Substitutions in a minibinder against an Escherichia coli EAL domain protein

The starting design is a 64-residue helical minibinder that lies with its second helix along a largely hydrophobic patch of its target, an EAL domain-containing protein from Escherichia coli. All structures and effects here are computational: a prediction, not an assay, decides each outcome.

Target sequence: MFNDIRGDVTSGSDSLLQAIQKREFKPYIQPIVCASNHKIIGGELLVRWHTSHRGVIYPDSFIDNMEKAGILSELTCSIINEVVVNFDGENKFNGEDFILHVNVAPSLLHNKKFISTCINAAKKNNLSLVLELTEQYFFTVDSKTISTFHCLKESGVQFALDDFGTGYSNLFYKKSFSNTKITITKIYSE

Starting design: MTRVEKIEKAFKEAEKKFGIPWPFIAFSAQMEIIRELNEADEDLDEESAKEIVERVFEKYKKKQ

In silico complex, binder last:
């Protein structure tokens, strides 16, 4: 009776934007290893929300709200920009780039700031950027989105399907994970 | 015990010893651990993995 659902949504998105500006969203890495030798070859970029009063909040509790509020691009760009400074040096991982996997909501592929952020990240000498997309999104793409894929790919950005098994595999890097389940490390087999 | 299992054990023990969950340490410290583990020998043993992880956790904790 005293709840204003529209007001609550508006306050929620202003609160979330302020949390981004205050650096409350922190990047974390889940290591990815080569299946044959178990050496770390990269990692999946994860995000956690560090609040002053509730501790750490996980993406399931905030990502949908950010996307509905139109601020998911702000979060994602802020996190990528924070992370990529760790790849400004000349040191390689055993002569290879660190393979950074970023989960991408479909709405971001129409966002110019996100596209520019990815292109700039792909220019780092020590970093290979892989954008993970769901298979289900790929069946709904239009010609503008395909042009964006080609633009990003020409700039060195790679793509992977989170749920592999479609006819789009010649466009996307195939990803598979072994049965070894670990909390902070994934196994990557080719 | 696989290389992955040795690494995961080292992380769990460091979290317990220093009272700092992995998501709570700074990203630069996470990357330092990952680079050192990547540079370690093919025959990474439990003690070596533990030393790498704990040294960086300890360094991070001291900076706080």
């Amino acid at each position: 009776m005293f709840n204003d659902i529209r007001g609550d949504v508006t306050s929620g998105s202003d609160s979330l934007l302020q949390a981004i500006q205050k650096r409350e969203f922190k990047p974390y890495i889940q290591p990815i290893v080569c299946a044959s030798n178990h050496k770390i070859i990269g990692g999946e970029l994860l995000v956690r929300w560090h609040t002053s009063h509730r501790g750490v909040i996980y993406p399931d509790s905030f990502i949908d709200n950010m996307e509905k509020a139109g601020i998911l691009s702000e979060l994602t760009c802020s996190i990528i920009n924070e992370v990529v400074v760790n790849f400004d040096g000349e040191n390689k991982f055993n002569g290879e780039d660190f393979i950074l996997h970023v989960n991408v909501a479909p709405s971001l592929l129409h966002n110019k700031k996100f596209i520019s952020t990815c292109i700039n990240a792909a220019k780092k000498n020590n970093l290979s950027l892989v954008l993970e997309l769901t298979e289900q999104y790929f069946f709904t793409v239009d010609s503008k989105t395909i042009s964006t894929f080609h633009c990003l790919k020409e700039s060195g950005v790679q793509f992977a399907l989170d749920d592999f098994g479609t006819g789009y595999s010649n466009l996307f890097y195939k990803k598979s994970f072994s049965n070894t389940k670990i909390t902070i490390t994934k196994i990557y087999s080719e | 015990m696989t290389r992955v299992e040795k690494i995961e054990k080292a992380f769990k023990e460091a979290e317990k010893k220093f009272g700092i969950p992995w998501p709570f340490i700074a990203f630069s410290a996470q990357m330092e651990i990952i680079r050192e583990l990547n540079e370690a020998d093919e025959d990474l043993d439990e003690e070596s993995a533990k030393e790498i992880v704990e040294r960086v956790f300890e360094k991070y904790k001291k900076k706080q």

From helix 2, the binder's F27, M31 and I34 rest on a surface that includes target Y28, I29, P31, I40, F87, F93 and F98. Beside them, binder Q30, R35 and N38 hydrogen-bond to target I29, N86 and K39, respectively. The preceding loop brings binder W22, P23 and F24 against target I29, Y28, H50 and V56, while T2, R3 and V4 at the binder's N-terminus gather around target H38. Each round alters the working design, meaning the best one so far.

1. R3N, at the start of helix 1, has a strongly negative predicted effect. The arginine lies against target H38 and K39, its positive charge close to that of the lysine. Removing that repulsion might seem helpful, but with asparagine the binder can no longer be placed reliably on the target. The long side chain probably contributes more through packing than it costs in charge, and R3 stays.

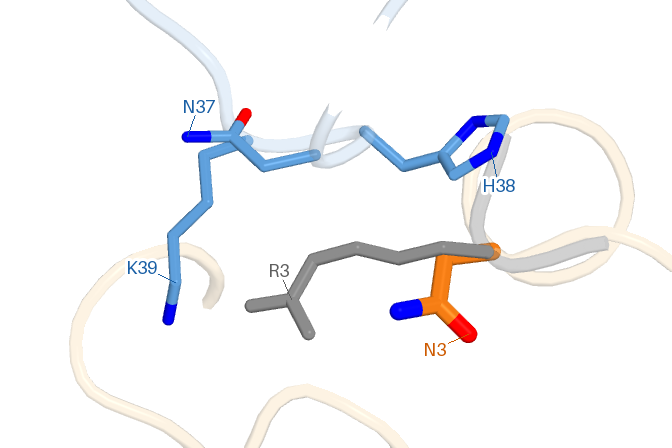
R3N near target N37, H38 and K39, with the old side chain in gray, the new one in orange and target residues in blue. Only one of the repeated predictions is pictured each time, with dashes for its possible hydrogen bonds; the text follows the consensus of the predictions, so the two can differ.

2. For Q30K, in helix 2, the predicted effect is also strongly negative. The glutamine sits against target Y28 and hydrogen-bonds to the backbone of I29. The lysine variant has no trustworthy pose to inspect, but a reasonable inference is that a charged amine cannot stand in for a neutral amide so close to this strand. The starting sequence remains the working design.

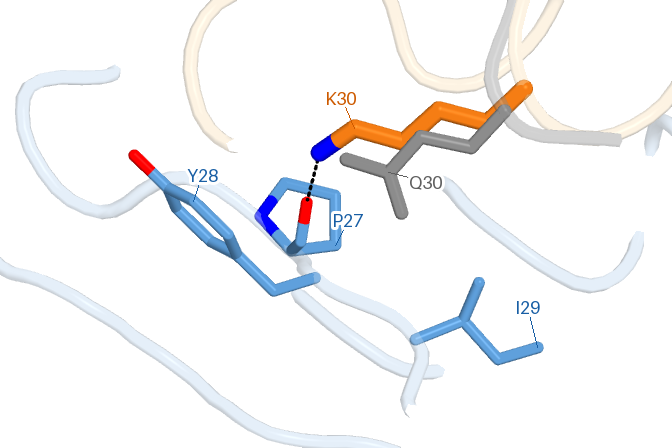
Q30K beside target P27, Y28 and I29.

3. M31I, one position further along helix 2, comes out positive in the prediction. Methionine touches target N86, F87 and F98, whereas isoleucine keeps N86 and F87. Elsewhere, binder R35 gains a hydrogen bond to the backbone of target N91, and binder W22 trades its hydrogen bond to target I29 for packing. A shorter, less flexible hydrophobe may let the helix settle more comfortably, even with less reach. I31 is carried forward.

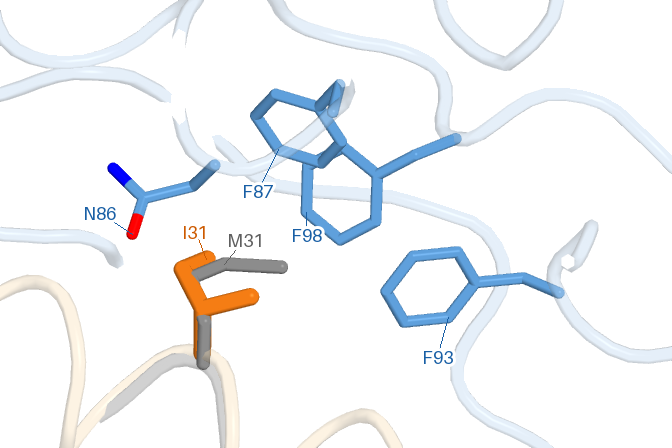
M31I among target N86, F87, F93 and F98.

4. The predicted effect of I34L, a turn further on, is positive. In the working design, the isoleucine contacts target I29, P31 and I40 but no longer reaches F93 as it did at the start. Leucine keeps those partners and recovers F93. Its branch lies farther from the backbone, which seems to suit this hydrophobic surface, and its greater helix propensity may also help. The working design becomes M31I/I34L.

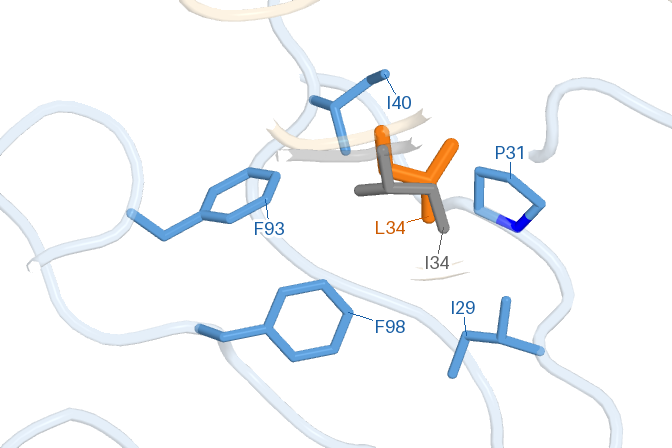
I34L with target I29, P31, I40, F93 and F98.

5. R3N, now on the M31I/I34L background, is predicted to have a strongly negative effect. Where arginine leans on target H38 and K39, asparagine finds no lasting partner. The binder shifts, and its T2 and V4 both come away from target H38, although its L34 picks up target F98. This suggests that the arginine helps hold the whole N-terminus in place. The substitution is dropped.

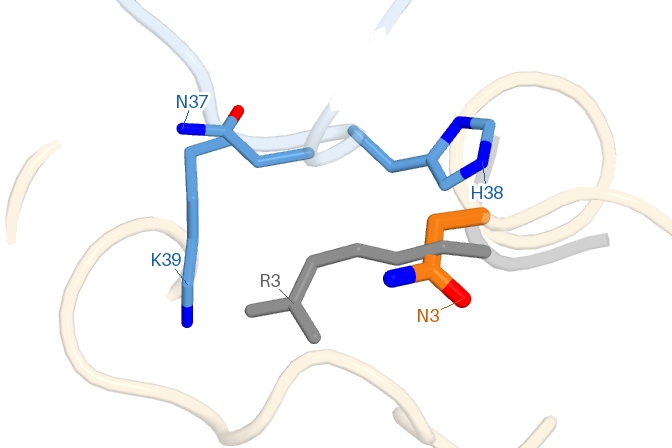
R3N alongside target N37, H38 and K39.

6. With I33L, in helix 2, the prediction turns sharply negative. Neither side chain makes a persistent contact with the target, and the only change at the interface is that binder N38 loses its packing against target F93. That hardly explains so large an effect; the cause may lie in the binder's own packing. I33 is retained.

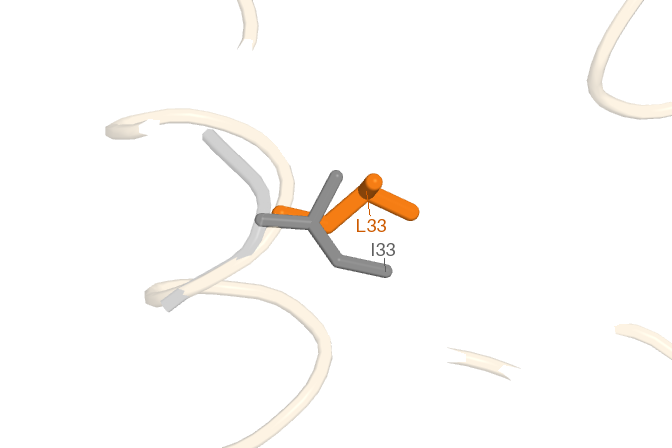
I33L on the binder, with no target residue near enough to draw.

7. Q30L, also in helix 2, has a large negative predicted effect. In the working design, the glutamine both packs against target I29 and hydrogen-bonds to its backbone. With leucine, no dependable binding arrangement emerges. Since a charged replacement and a hydrophobic one fare similarly, the loss of the amide and its particular hydrogen-bonding geometry is the likely common cause. The working design keeps Q30.

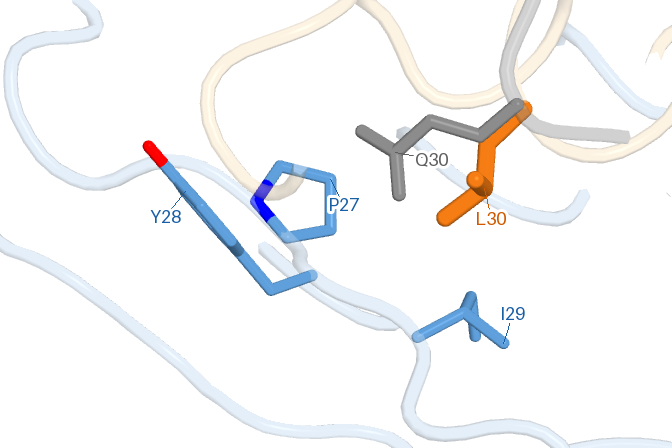
Q30L next to target P27, Y28 and I29.

8. Toward the end of helix 2, N38Y gives a negative predicted effect. The asparagine hydrogen-bonds to the backbone of target I40 and packs against I40 and F93. Tyrosine preserves the bond from the binder's main chain to target K39 and lies against K39, F93 and N94, but gives up I40. Binder L34 also gains target F98, while binder F24 loses target Y28. The ring's packing apparently does not repay the loss of a well-placed amide, so N38 stays.

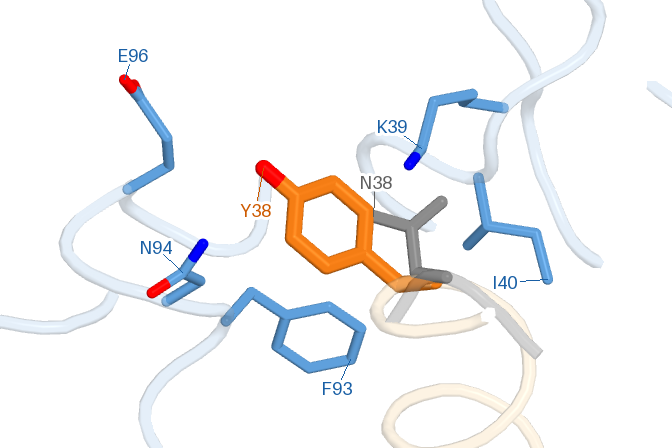
N38Y with target K39, I40, F93, N94 and E96.

9. F24D, in the loop before helix 2, has a positive predicted effect. Phenylalanine rests on target Y28, H50 and V56; aspartate leaves these and forms a salt bridge with target R48. Binder P23 now touches R48 too, and binder F27 reaches target L45. Binder W22 regains its hydrogen bond to the backbone of target I29 in place of packing against I29 and P31. Charge pairing appears to suit this edge of the site better than aromatic bulk, perhaps partly through these neighboring adjustments. The working design is now F24D/M31I/I34L.

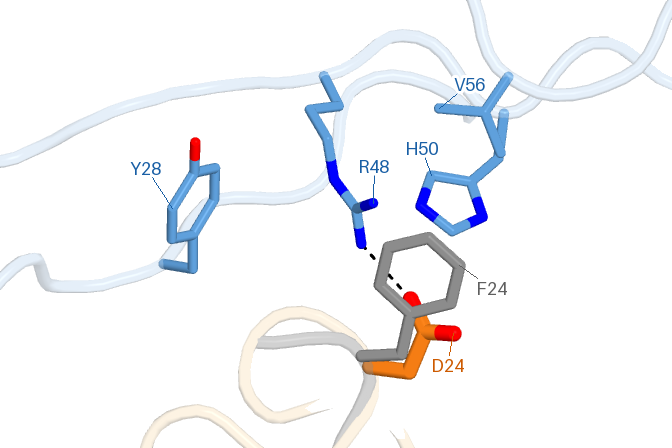
F24D near target Y28, R48, H50 and V56.

10. E8R reverses a charge in helix 1, and its predicted effect is neutral. The glutamate has no regular partner on the target, whereas arginine hydrogen-bonds to the backbone of target K186 and I187 and packs against I187. Other contacts move in both directions: binder F11 gains target P31, for example, while binder N38 loses a hydrogen bond to target N94. The gains and losses may cancel, or contacts near the target's C-terminus may count for little. E8 is kept.

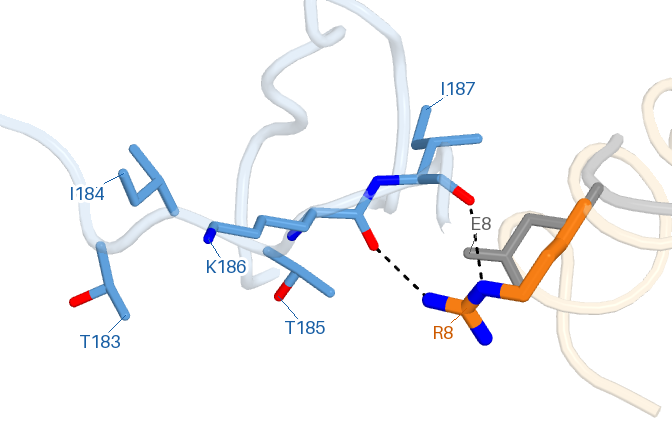
E8R beside the target segment from T183 to I187.

11. The prediction is essentially unchanged by L44I, in the loop between helices 2 and 3. Neither residue engages the target consistently. A hydrogen bond appears elsewhere, from binder R3 to the backbone of target H38, but brings no evident benefit, and the working design stands.

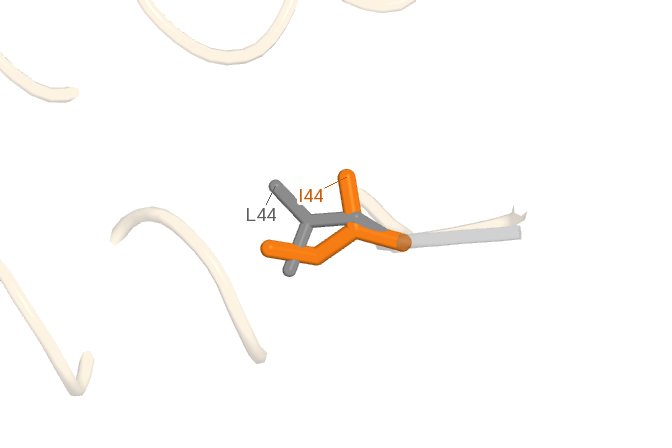
L44I, with no target residue within drawing distance.

12. Made on F24D/M31I/I34L, R3N again has a strongly negative predicted effect. Arginine packs against target H38, which asparagine only grazes, and binder T2 and V4 once more lose that histidine. Binder R35 also loses its packing with target N91, while binder N38 gains packing with target N94. Improvements elsewhere do not seem to make the N-terminal contacts dispensable, and R3 remains.

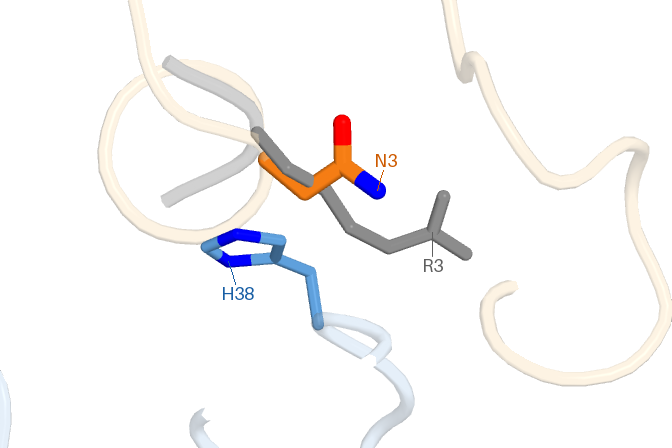
R3N at target H38, with the earlier binder superimposed on the new pose.

13. S48E, in helix 3, is neutral in the prediction. Serine has no stable contact with the target, and the longer, charged glutamate finds none either. The rest of the interface is undisturbed, as one would expect for a position away from the binding face. The substitution is not adopted.

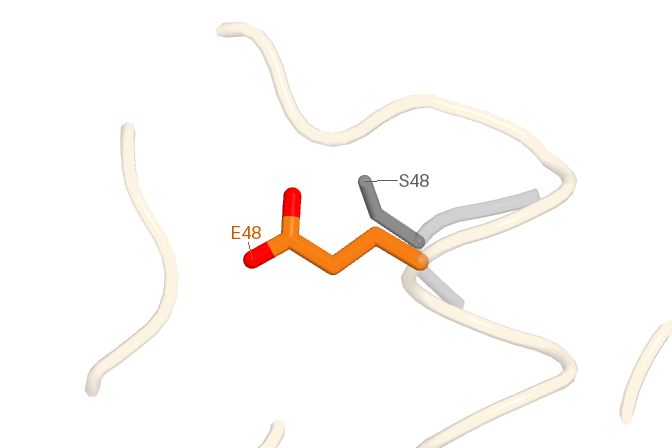
S48E, with no target residue close enough to show.

14. E8I, in helix 1, has no appreciable predicted effect. Unlike glutamate, isoleucine packs against target K175, F177 and I182. Binder V4 and F11 pick up target I182 and F177, respectively, and binder E5 forms a salt bridge with target K175. Both a charged and a hydrophobic replacement thus reach the target's C-terminal stretch without benefit, which suggests that this region adds little to predicted binding. The working design retains E8.

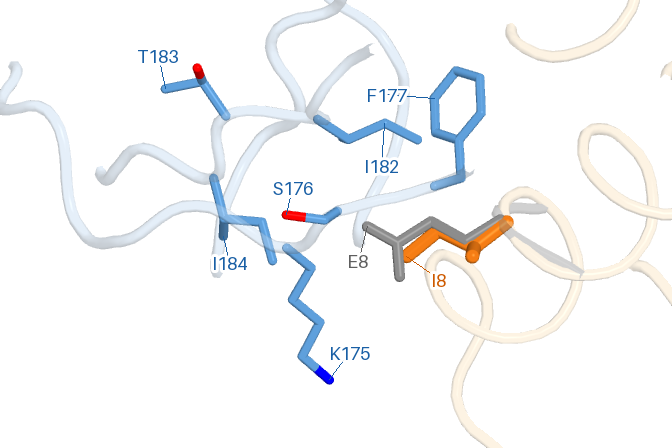
E8I with target K175, S176, F177, I182, T183 and I184.

15. For V4Y, early in helix 1, the predicted effect is negative. Tyrosine touches the same target residues as valine, V33 and H38. The differences appear in helix 2, where binder F27 loses target L45 and binder L34 loses target I29 and F98, although binder N38 gains packing against target I40. The larger ring plausibly disturbs the seating of the main helix, and V4 stays.

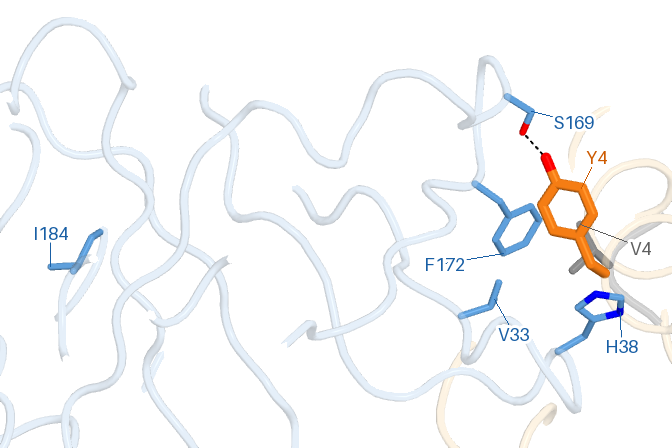
V4Y among target V33, H38, S169, F172 and I184.

The best design overall is F24D/M31I/I34L. Relative to the start, its predicted effect is strongly positive, and its interface is modelled with confidence.

Final design: MTRVEKIEKAFKEAEKKFGIPWPDIAFSAQIEILRELNEADEDLDEESAKEIVERVFEKYKKKQ

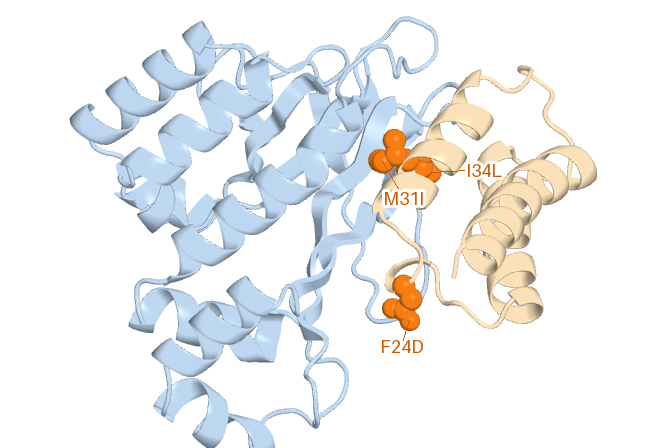
The whole final complex, with the target in pale blue, the binder in pale orange and the side chains of F24D/M31I/I34L as orange spheres.

Against this target, the predictions favor a helix with a hydrophobic face flanked by amides. Binder F27 spreads over target P27, Y28, I29, L45, V83 and N86. A compact isoleucine at binder position 31 meets target F87, F93 and F98, and leucine at 34 links that aromatic cluster to target I29, P31 and I40. Binder Q30 and N38 supply hydrogen bonds to the target's backbone. Outside the helix, the predictions favor aspartate at binder position 24, opposite target R48, and an N-terminus gathered around target H38, with a long arginine at 3 and a small valine at 4.

They disfavor asparagine at binder position 3, lysine or leucine at 30, tyrosine at 4 or 38, and leucine at 33, even though that position makes no lasting target contact. The substitutions tried at 8, 44 and 48 are tolerated but bring no predicted gain, so a close fit at the existing site appears to matter more than extra contacts with the target's C-terminal stretch.